# Designing a minibinder for the C-terminal domain of NatK

How can a small protein grip a site that mixes exposed backbone, greasy side chains and charges of both signs? The C-terminal domain of the Clostridium sensor histidine kinase NatK offers a β-strand flanked by helices, where a partner must satisfy hydrogen bonds and cover nonpolar surface without stranding charged groups. All structures and binding effects described here are computed predictions, not laboratory measurements.

Target: MENTIYVLQKKLRQSNIEFIFSGTFSQGLIEELGLALKQRMQLQQAKKSKISSVFFTFIEQTQNIKQYEVSKENTEEILTIAGSGVIAISKTESGYCINSGNIILNEDISVLKDKLDKIVEMDNVELTNYFREVSRKEIDMNKGTCGLGLIQIARKATEKIEYNFAKIDDRYSYYTMTVRI

Starting binder, 65 residues: EWYFIMKFLDDEDDDDDSPVYISIEYRKKNGKDIYKFELIIENSKNEKLIKLAKEIFERIVKKVK

Predicted starting complex, target first:
Amino acid sequence: MENTIYVLQKKLRQSNIEFIFSGTFSQGLIEELGLALKQRMQLQQAKKSKISSVFFTFIEQTQNIKQYEVSKENTEEILTIAGSGVIAISKTESGYCINSGNIILNEDISVLKDKLDKIVEMDNVELTNYFREVSRKEIDMNKGTCGLGLIQIARKATEKIEYNFAKIDDRYSYYTMTVRI
Amino acid sequence: EWYFIMKFLDDEDDDDDSPVYISIEYRKKNGKDIYKFELIIENSKNEKLIKLAKEIFERIVKKVK
Repeated sequence: MENTIYVLQKKLRQSNIEFIFSGTFSQGLIEELGLALKQRMQLQQAKKSKISSVFFTFIEQTQNIKQYEVSKENTEEILTIAGSGVIAISKTESGYCINSGNIILNEDISVLKDKLDKIVEMDNVELTNYFREVSRKEIDMNKGTCGLGLIQIARKATEKIEYNFAKIDDRYSYYTMTVRI
Repeated sequence: EWYFIMKFLDDEDDDDDSPVYISIEYRKKNGKDIYKFELIIENSKNEKLIKLAKEIFERIVKKVK
């Protein structure tokens, strides 16, 4: 078998991507990779607030990917969805760009798109108020702090978050999100 | 299955050479767990960067074994 990672590594030499993970996320691995990311950014002498924002976004997006997989773990679709997650972090002139993605069922797109569209339309004041509103509601629930992560990512971003759904077939699409910090 | 690559760039480099890479790949083949661990330090002269990359690499290797 030819070495696919070797080919990817050579392409990464020519890119701004400094960190990439693809596959199945485990909690312990996420934590170690997050620490590695922090240490790398400290070496680059990034501001503490920027380190915190990138780290938070990394943790939230990896958790979102993992939770979607868990939500499908007892379904036929898990065979396609599992291990489809990717997160890549690039250095930009003004900061960092976090790209993430995973395979999503076409039937799940509308719910996610509605959430994202609402957040994308908000300015920083609206996002802060929305975060407080959702926080009050979700404190009263056992589960379902699921809305807070995306709102916080949007608050930390320096530009509007971007997302895309690329159709694979009648059942699946590839969901991507771009966050600039 | 998963893979992880982390690239370290030397800030004092003229951007033409000497990145350091951590590359880790996990596969499951015939019921066995197979890891490939690589730390690539070609032409890098930045000792602080190399030291950090080694530390991170060793910590991740220990965590996943």

The binder's first strand pairs with the target's strand through backbone hydrogen bonds to target E18, I20 and S22. The binder's helix lies along the target helix bearing E32, A36, Q39 and L43. Mutations are always in the binder, and each mutant is made from, and compared with, the best design so far.

1. What does R59E+K63T, near the end of the binder's helix, do? Result: the mutant is a much poorer predicted binder. Binder R59 forms a salt bridge with target E32 and a hydrogen bond to target Q39, while binder K63 rests against target G28 and E32. The mutant has no reliable placement on the target. Removing positive charge and adding an acid beside target E32 is a plausible cause, though the two mutations cannot be separated.

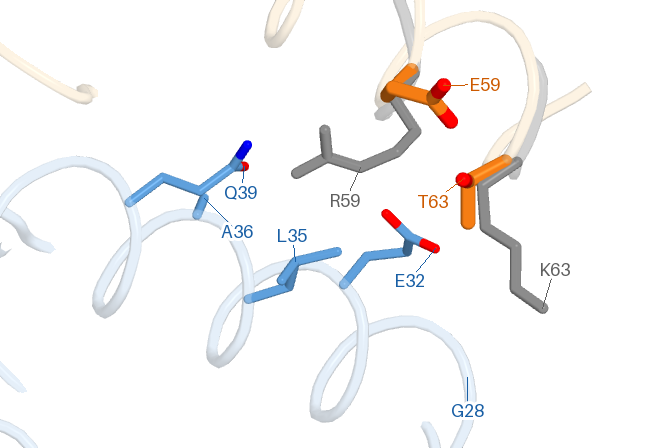
R59E+K63T is overlaid on the earlier design's pose near target E32 and Q39, with old side chains gray, new ones orange and target residues blue. The close-ups each come from a single predicted structure, whose polar contacts are dashed; the description keeps to bonds found in a majority of the models.

2. How does I40L+R59V, in the third strand and the helix, fare? Result: it is predicted to bind worse. Binder position 40 only grazes target Q9 with either side chain. Valine at 59 is short and nonpolar, so the salt bridge to target E32 and hydrogen bond to target Q39 disappear. Other helix contacts shift too, with binder L49 leaving target L43. The lost arginine seems the likelier cause.

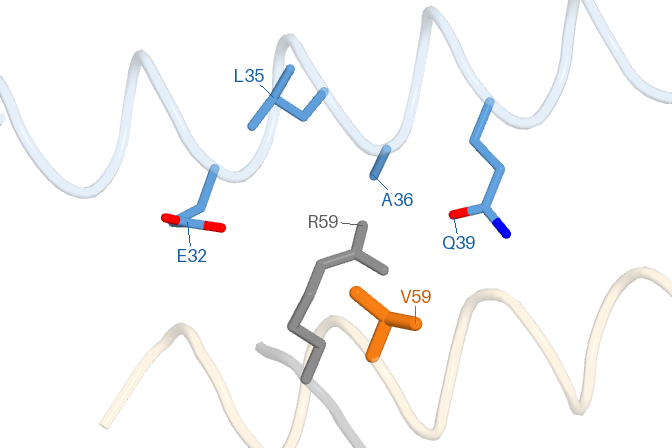
R59V is shown with target E32, L35, A36 and Q39.

3. What follows from R59N+I60F, at neighboring helix positions? Result: predicted binding is reduced. Binder N59 scarcely reaches target E32. The larger F60 lies against target E32 and L33, and binder K63 takes up a salt bridge with target E32. These gains apparently fail to replace an arginine long enough to engage target E32, L35 and Q39 together.

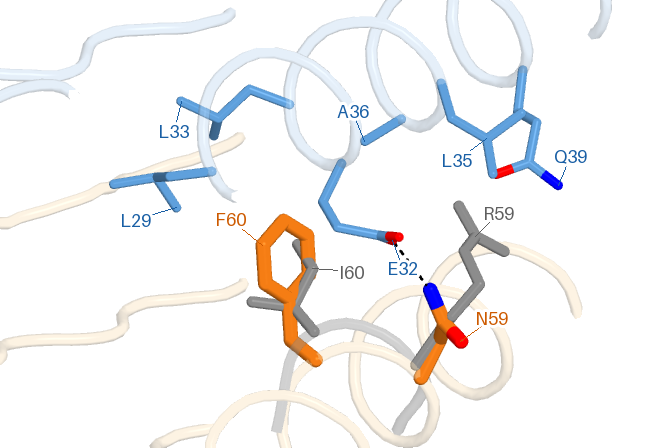
R59N+I60F is shown with target E32, L33, L35 and Q39.

4. What is the effect of K7M+Y21W, in the first and second strands? Result: predicted binding is essentially unchanged. Binder K7 hydrogen-bonds to the backbone of target L12 and S15. Methionine cannot, and instead lies against target Q9 and R13 while keeping the strand pairing with target E18. Binder W21 gives up the tyrosine's hydrogen bond to the backbone of target R13 and touches target I5 and Q9. Lost polar bonds and new packing may roughly cancel.

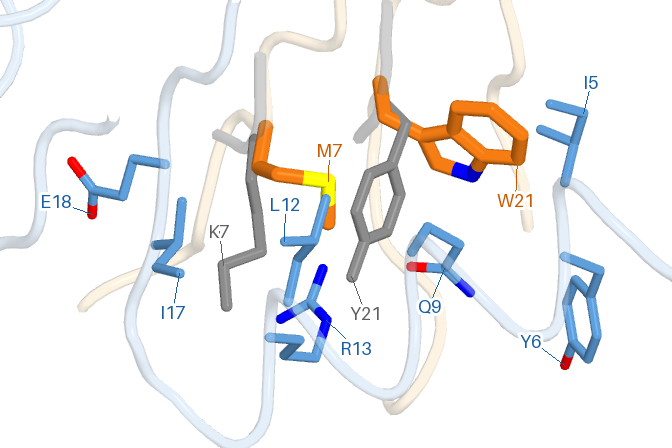
K7M+Y21W is shown with target I5, Q9, L12, R13 and E18.

5. How does F8H+K48M, in the loop after the first strand and in the helix, compare? Result: it is expected to be a much weaker binder. Binder F8 leans on target R40, whereas binder K48 only brushes target L43. The mutant cannot be positioned with confidence. Histidine is smaller and more polar than phenylalanine and may cover the arginine poorly, but K48M could also contribute.

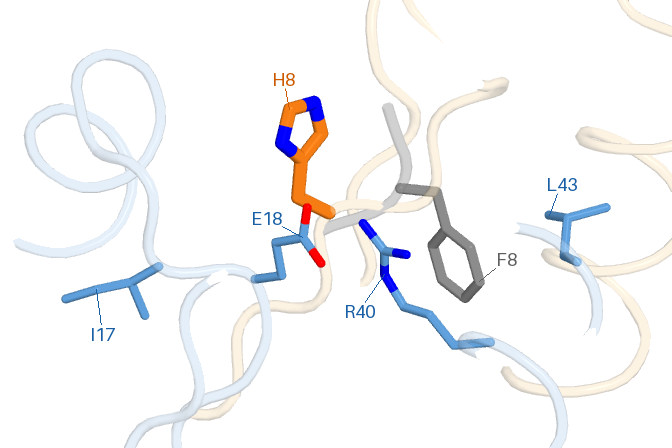
F8H is overlaid on the earlier design's pose beside target E18, R40 and L43.

6. What does K7R+E55Y, in the first strand and the helix, do? Result: the mutant is predicted to bind about equally well. Binder R7 hydrogen-bonds to the backbone of target I17 and contacts target R13, bringing like charges close. Binder Y55 settles against target Q39, while binder R59 loses its hydrogen bond to that residue and its packing with target E32 and L35. Gains and losses appear to balance.

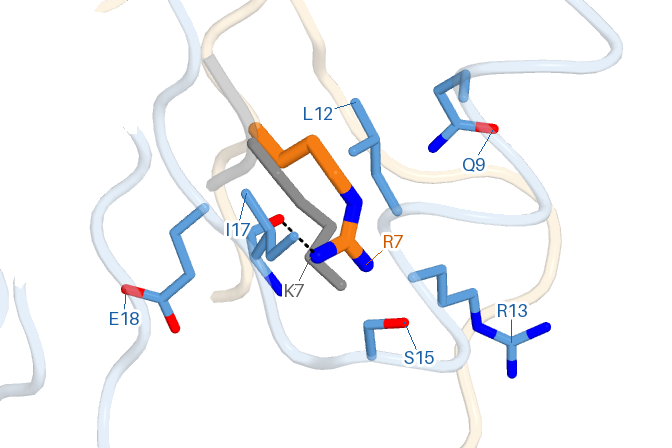
K7R is shown with target L12, R13, S15 and I17.

7. What comes of K7Y+L49I, in the first strand and the helix? Result: this is a better predicted binder, and it becomes the best design so far. Binder Y7 spreads its ring over target L12, R13 and E18 and hydrogen-bonds to target Q9, including its backbone. Binder I49 touches target L43 as the leucine did. Elsewhere, binder L9 gains contact with target E18, and binder E55 a hydrogen bond to target Q39. The tyrosine, offering both a broad face and a polar tip, probably matters more, though it is not tested alone.

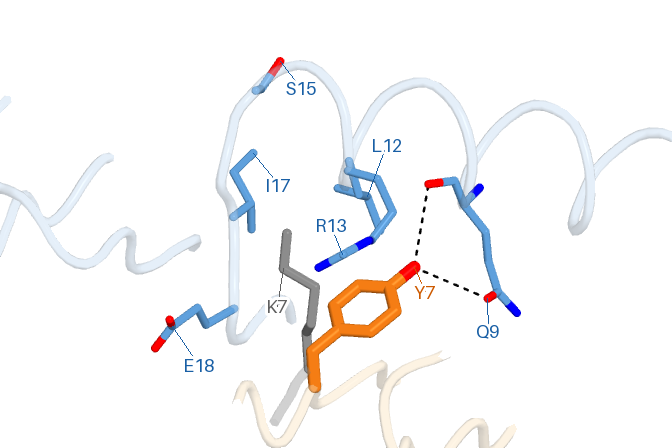
K7Y is shown with target Q9, L12, R13 and E18.

8. How does E25M+K63N, in the second strand and the helix, fare? Result: predicted binding is greatly reduced. Binder M25 keeps the contact with target I5 and adds target M1. Binder N63 leaves target G28 and hydrogen-bonds to target E32, while binder K48 loses touch with target L43. These modest changes do not explain so large a drop. As in mutant 1, a lysine near the acidic target E32 is removed, which may matter.

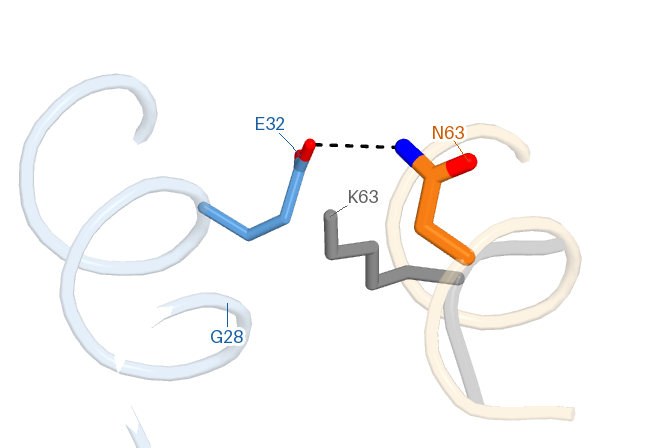
K63N is shown with target G28 and E32.

9. What happens with W2L+F8D, at either end of the first strand? Result: the mutant is predicted to bind far worse. Binder W2 covers target F21, G23 and L29, a patch that leucine would probably fill less well. Aspartate at 8 could in principle pair with target R40, yet no dependable binding arrangement emerges. Together with mutant 5, this suggests that the ring of binder F8 matters, although W2L could be responsible here.

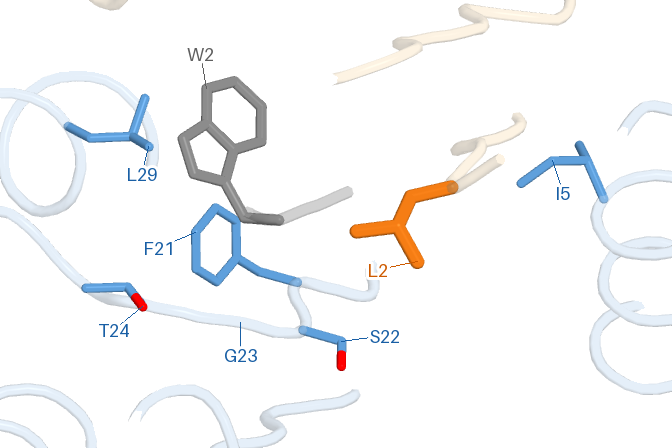
W2L is overlaid on the earlier design's pose near target F21, G23 and L29.

10. What is the effect of Y7D+L9I, in the first strand and the following loop? Result: predicted binding is improved, making this the best design so far. Binder D7 gives up the tyrosine's bonds to target Q9 and its own backbone bond to target R40, but forms a salt bridge with target R13 and stays paired with target E18. Binder I9 keeps the leucine's contacts with target E18 and R40 and adds packing against target R13. An opposite charge and a nonpolar neighbor plausibly suit that arginine together, but their shares are unknown.

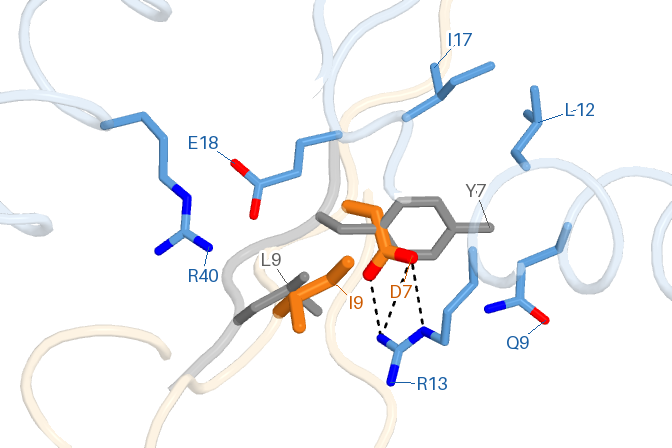
Y7D+L9I is shown with target Q9, R13, E18 and R40.

11. How does E1S+I5M, at the N-terminus and in the first strand, compare? Result: there is no clear change in predicted binding. Binder S1 retains the backbone hydrogen bond to target T24, which needs no particular side chain. Binder M5 loses contact with target L8 but still meets target L12 and I20, so this hydrophobic patch seems to accept either residue.

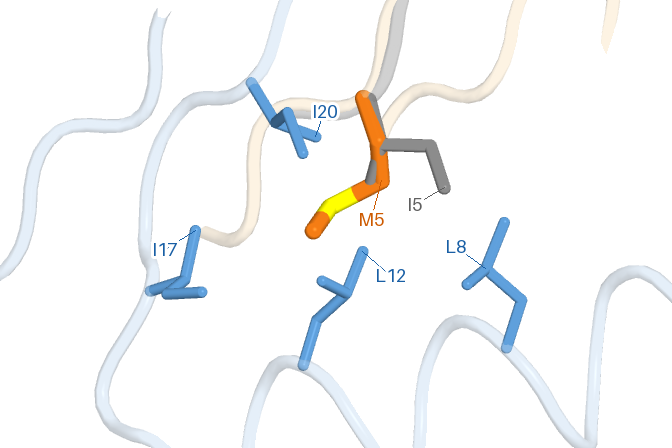
I5M is shown with target L8, L12 and I20.

12. What does M6W+K36R, in the first and third strands, do? Result: predicted binding stays about level. Binder W6 keeps the methionine's contacts with target F19, A36 and R40 and extends to target L33 and L37. Binder R36 reaches target I5. Meanwhile binder E55 loses its hydrogen bond to target Q39, and binder R59 its contact with target L35. There is apparently room for a large ring at position 6, but more contact brings no net gain here.

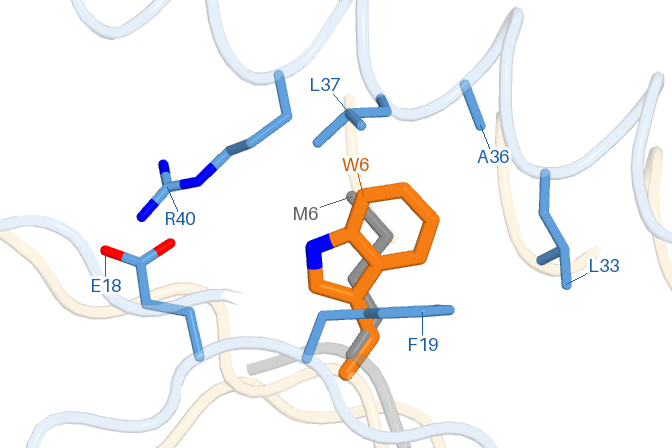
M6W is shown with target F19, L33, A36, L37 and R40.

13. What follows from E38I+L52M, in the third strand and the helix? Result: it is expected to be a weaker binder. Binder position 38 goes from fleeting contact with target I5 to no lasting contact. Binder M52 keeps target Q39 and L43 and adds target R40, while binder R59 slips off target L35. The contacts offer no clear explanation. Methionine's flexibility, or an effect on the binder's own fold, might be involved.

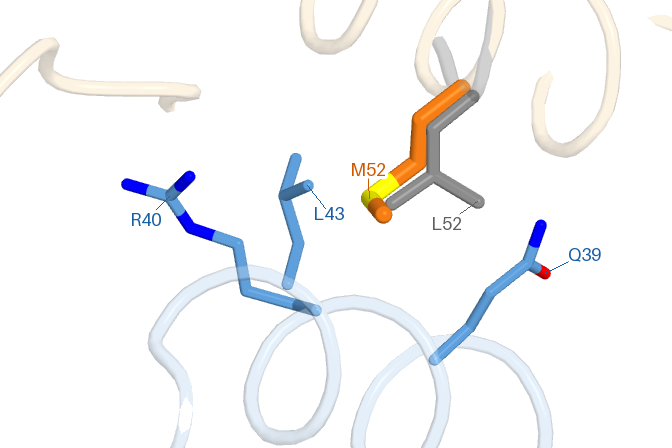
L52M is shown with target Q39, R40 and L43.

14. How does M6N+D15W, in the first strand and the acidic loop after it, fare? Result: this is a far poorer predicted binder. Binder M6 sits against target F19, A36 and R40, while binder D15 is only marginally in touch with target R13. The mutant's position on the target is uncertain. Since tryptophan is tolerated at 6, a short polar amide probably suits this largely nonpolar pocket badly, though the bulky loop mutation may add to the loss.

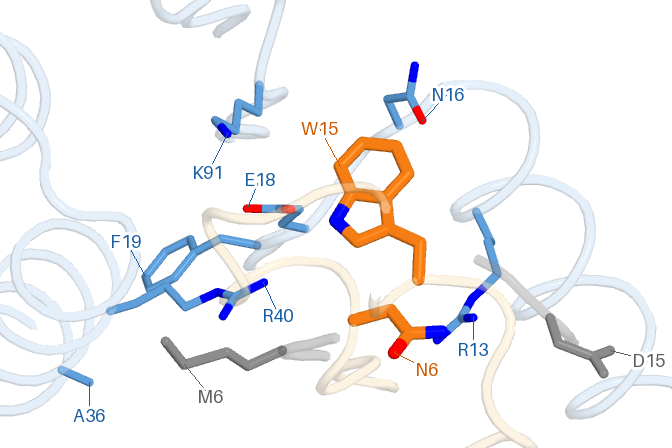
M6N+D15W is overlaid on the earlier design's pose near target R13, F19, A36 and R40.

15. What comes of E1K+E55R, at the N-terminus and in the helix? Result: predicted binding is practically unchanged. Binder K1 loses the backbone hydrogen bond to target T24, and binder R55 loses the glutamate's hydrogen bond to target Q39. Binder Y3 regains contact with target S22. Tolerance of both charge reversals suggests that these positions are peripheral.

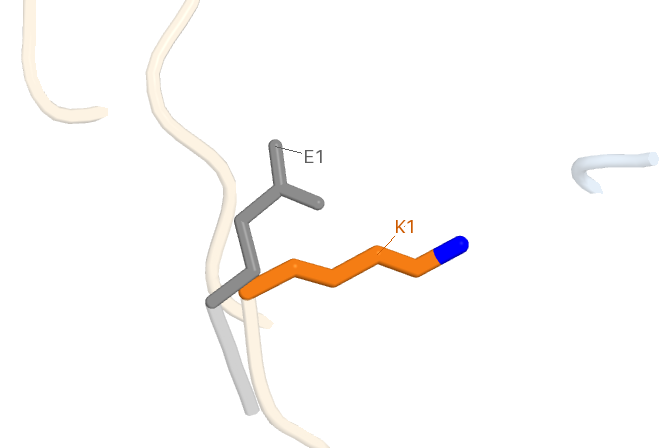
E1K is shown alone, with no target residue near enough to be drawn.

The best design overall is mutant 10. It differs from the start by K7D+L9I+L49I and is a better predicted binder, with a confidently modelled interface.

Final binder: EWYFIMDFIDDEDDDDDSPVYISIEYRKKNGKDIYKFELIIENSKNEKIIKLAKEIFERIVKKVK

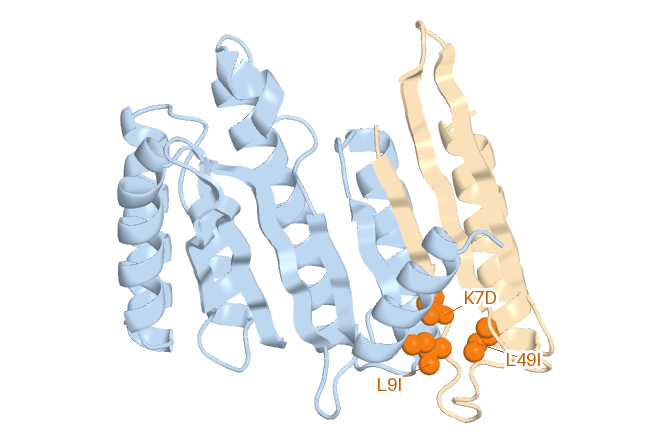
The final complex is shown with the target pale blue, the binder pale orange and the side chains that differ from the start as orange spheres.

What does this target want from a binder? Because every mutant carries two mutations, preferences at single positions are inferences. The predictions favor a strand paired with target E18, I20 and S22 and lined with sizeable hydrophobic side chains. Binder W2 and F4 cover target F21 and its neighbors, isoleucine or methionine at 5 meets target L12 and I20, and methionine or tryptophan at 6 meets target F19 and A36. Just beyond, they favor phenylalanine at 8 against target R40, and aspartate at 7 with isoleucine at 9 around target R13.

On the binder's helix, the predictions favor leucine at 52 against target Q39 and L43, and long basic residues, R59 and K63, near target E32. Binder positions 1 and 55 appear permissive. The changes to avoid are those that accompany predicted losses: shorter or acidic residues at 59, shorter neutral ones at 63, small polar residues at 6 or 8, and a smaller side chain at 2.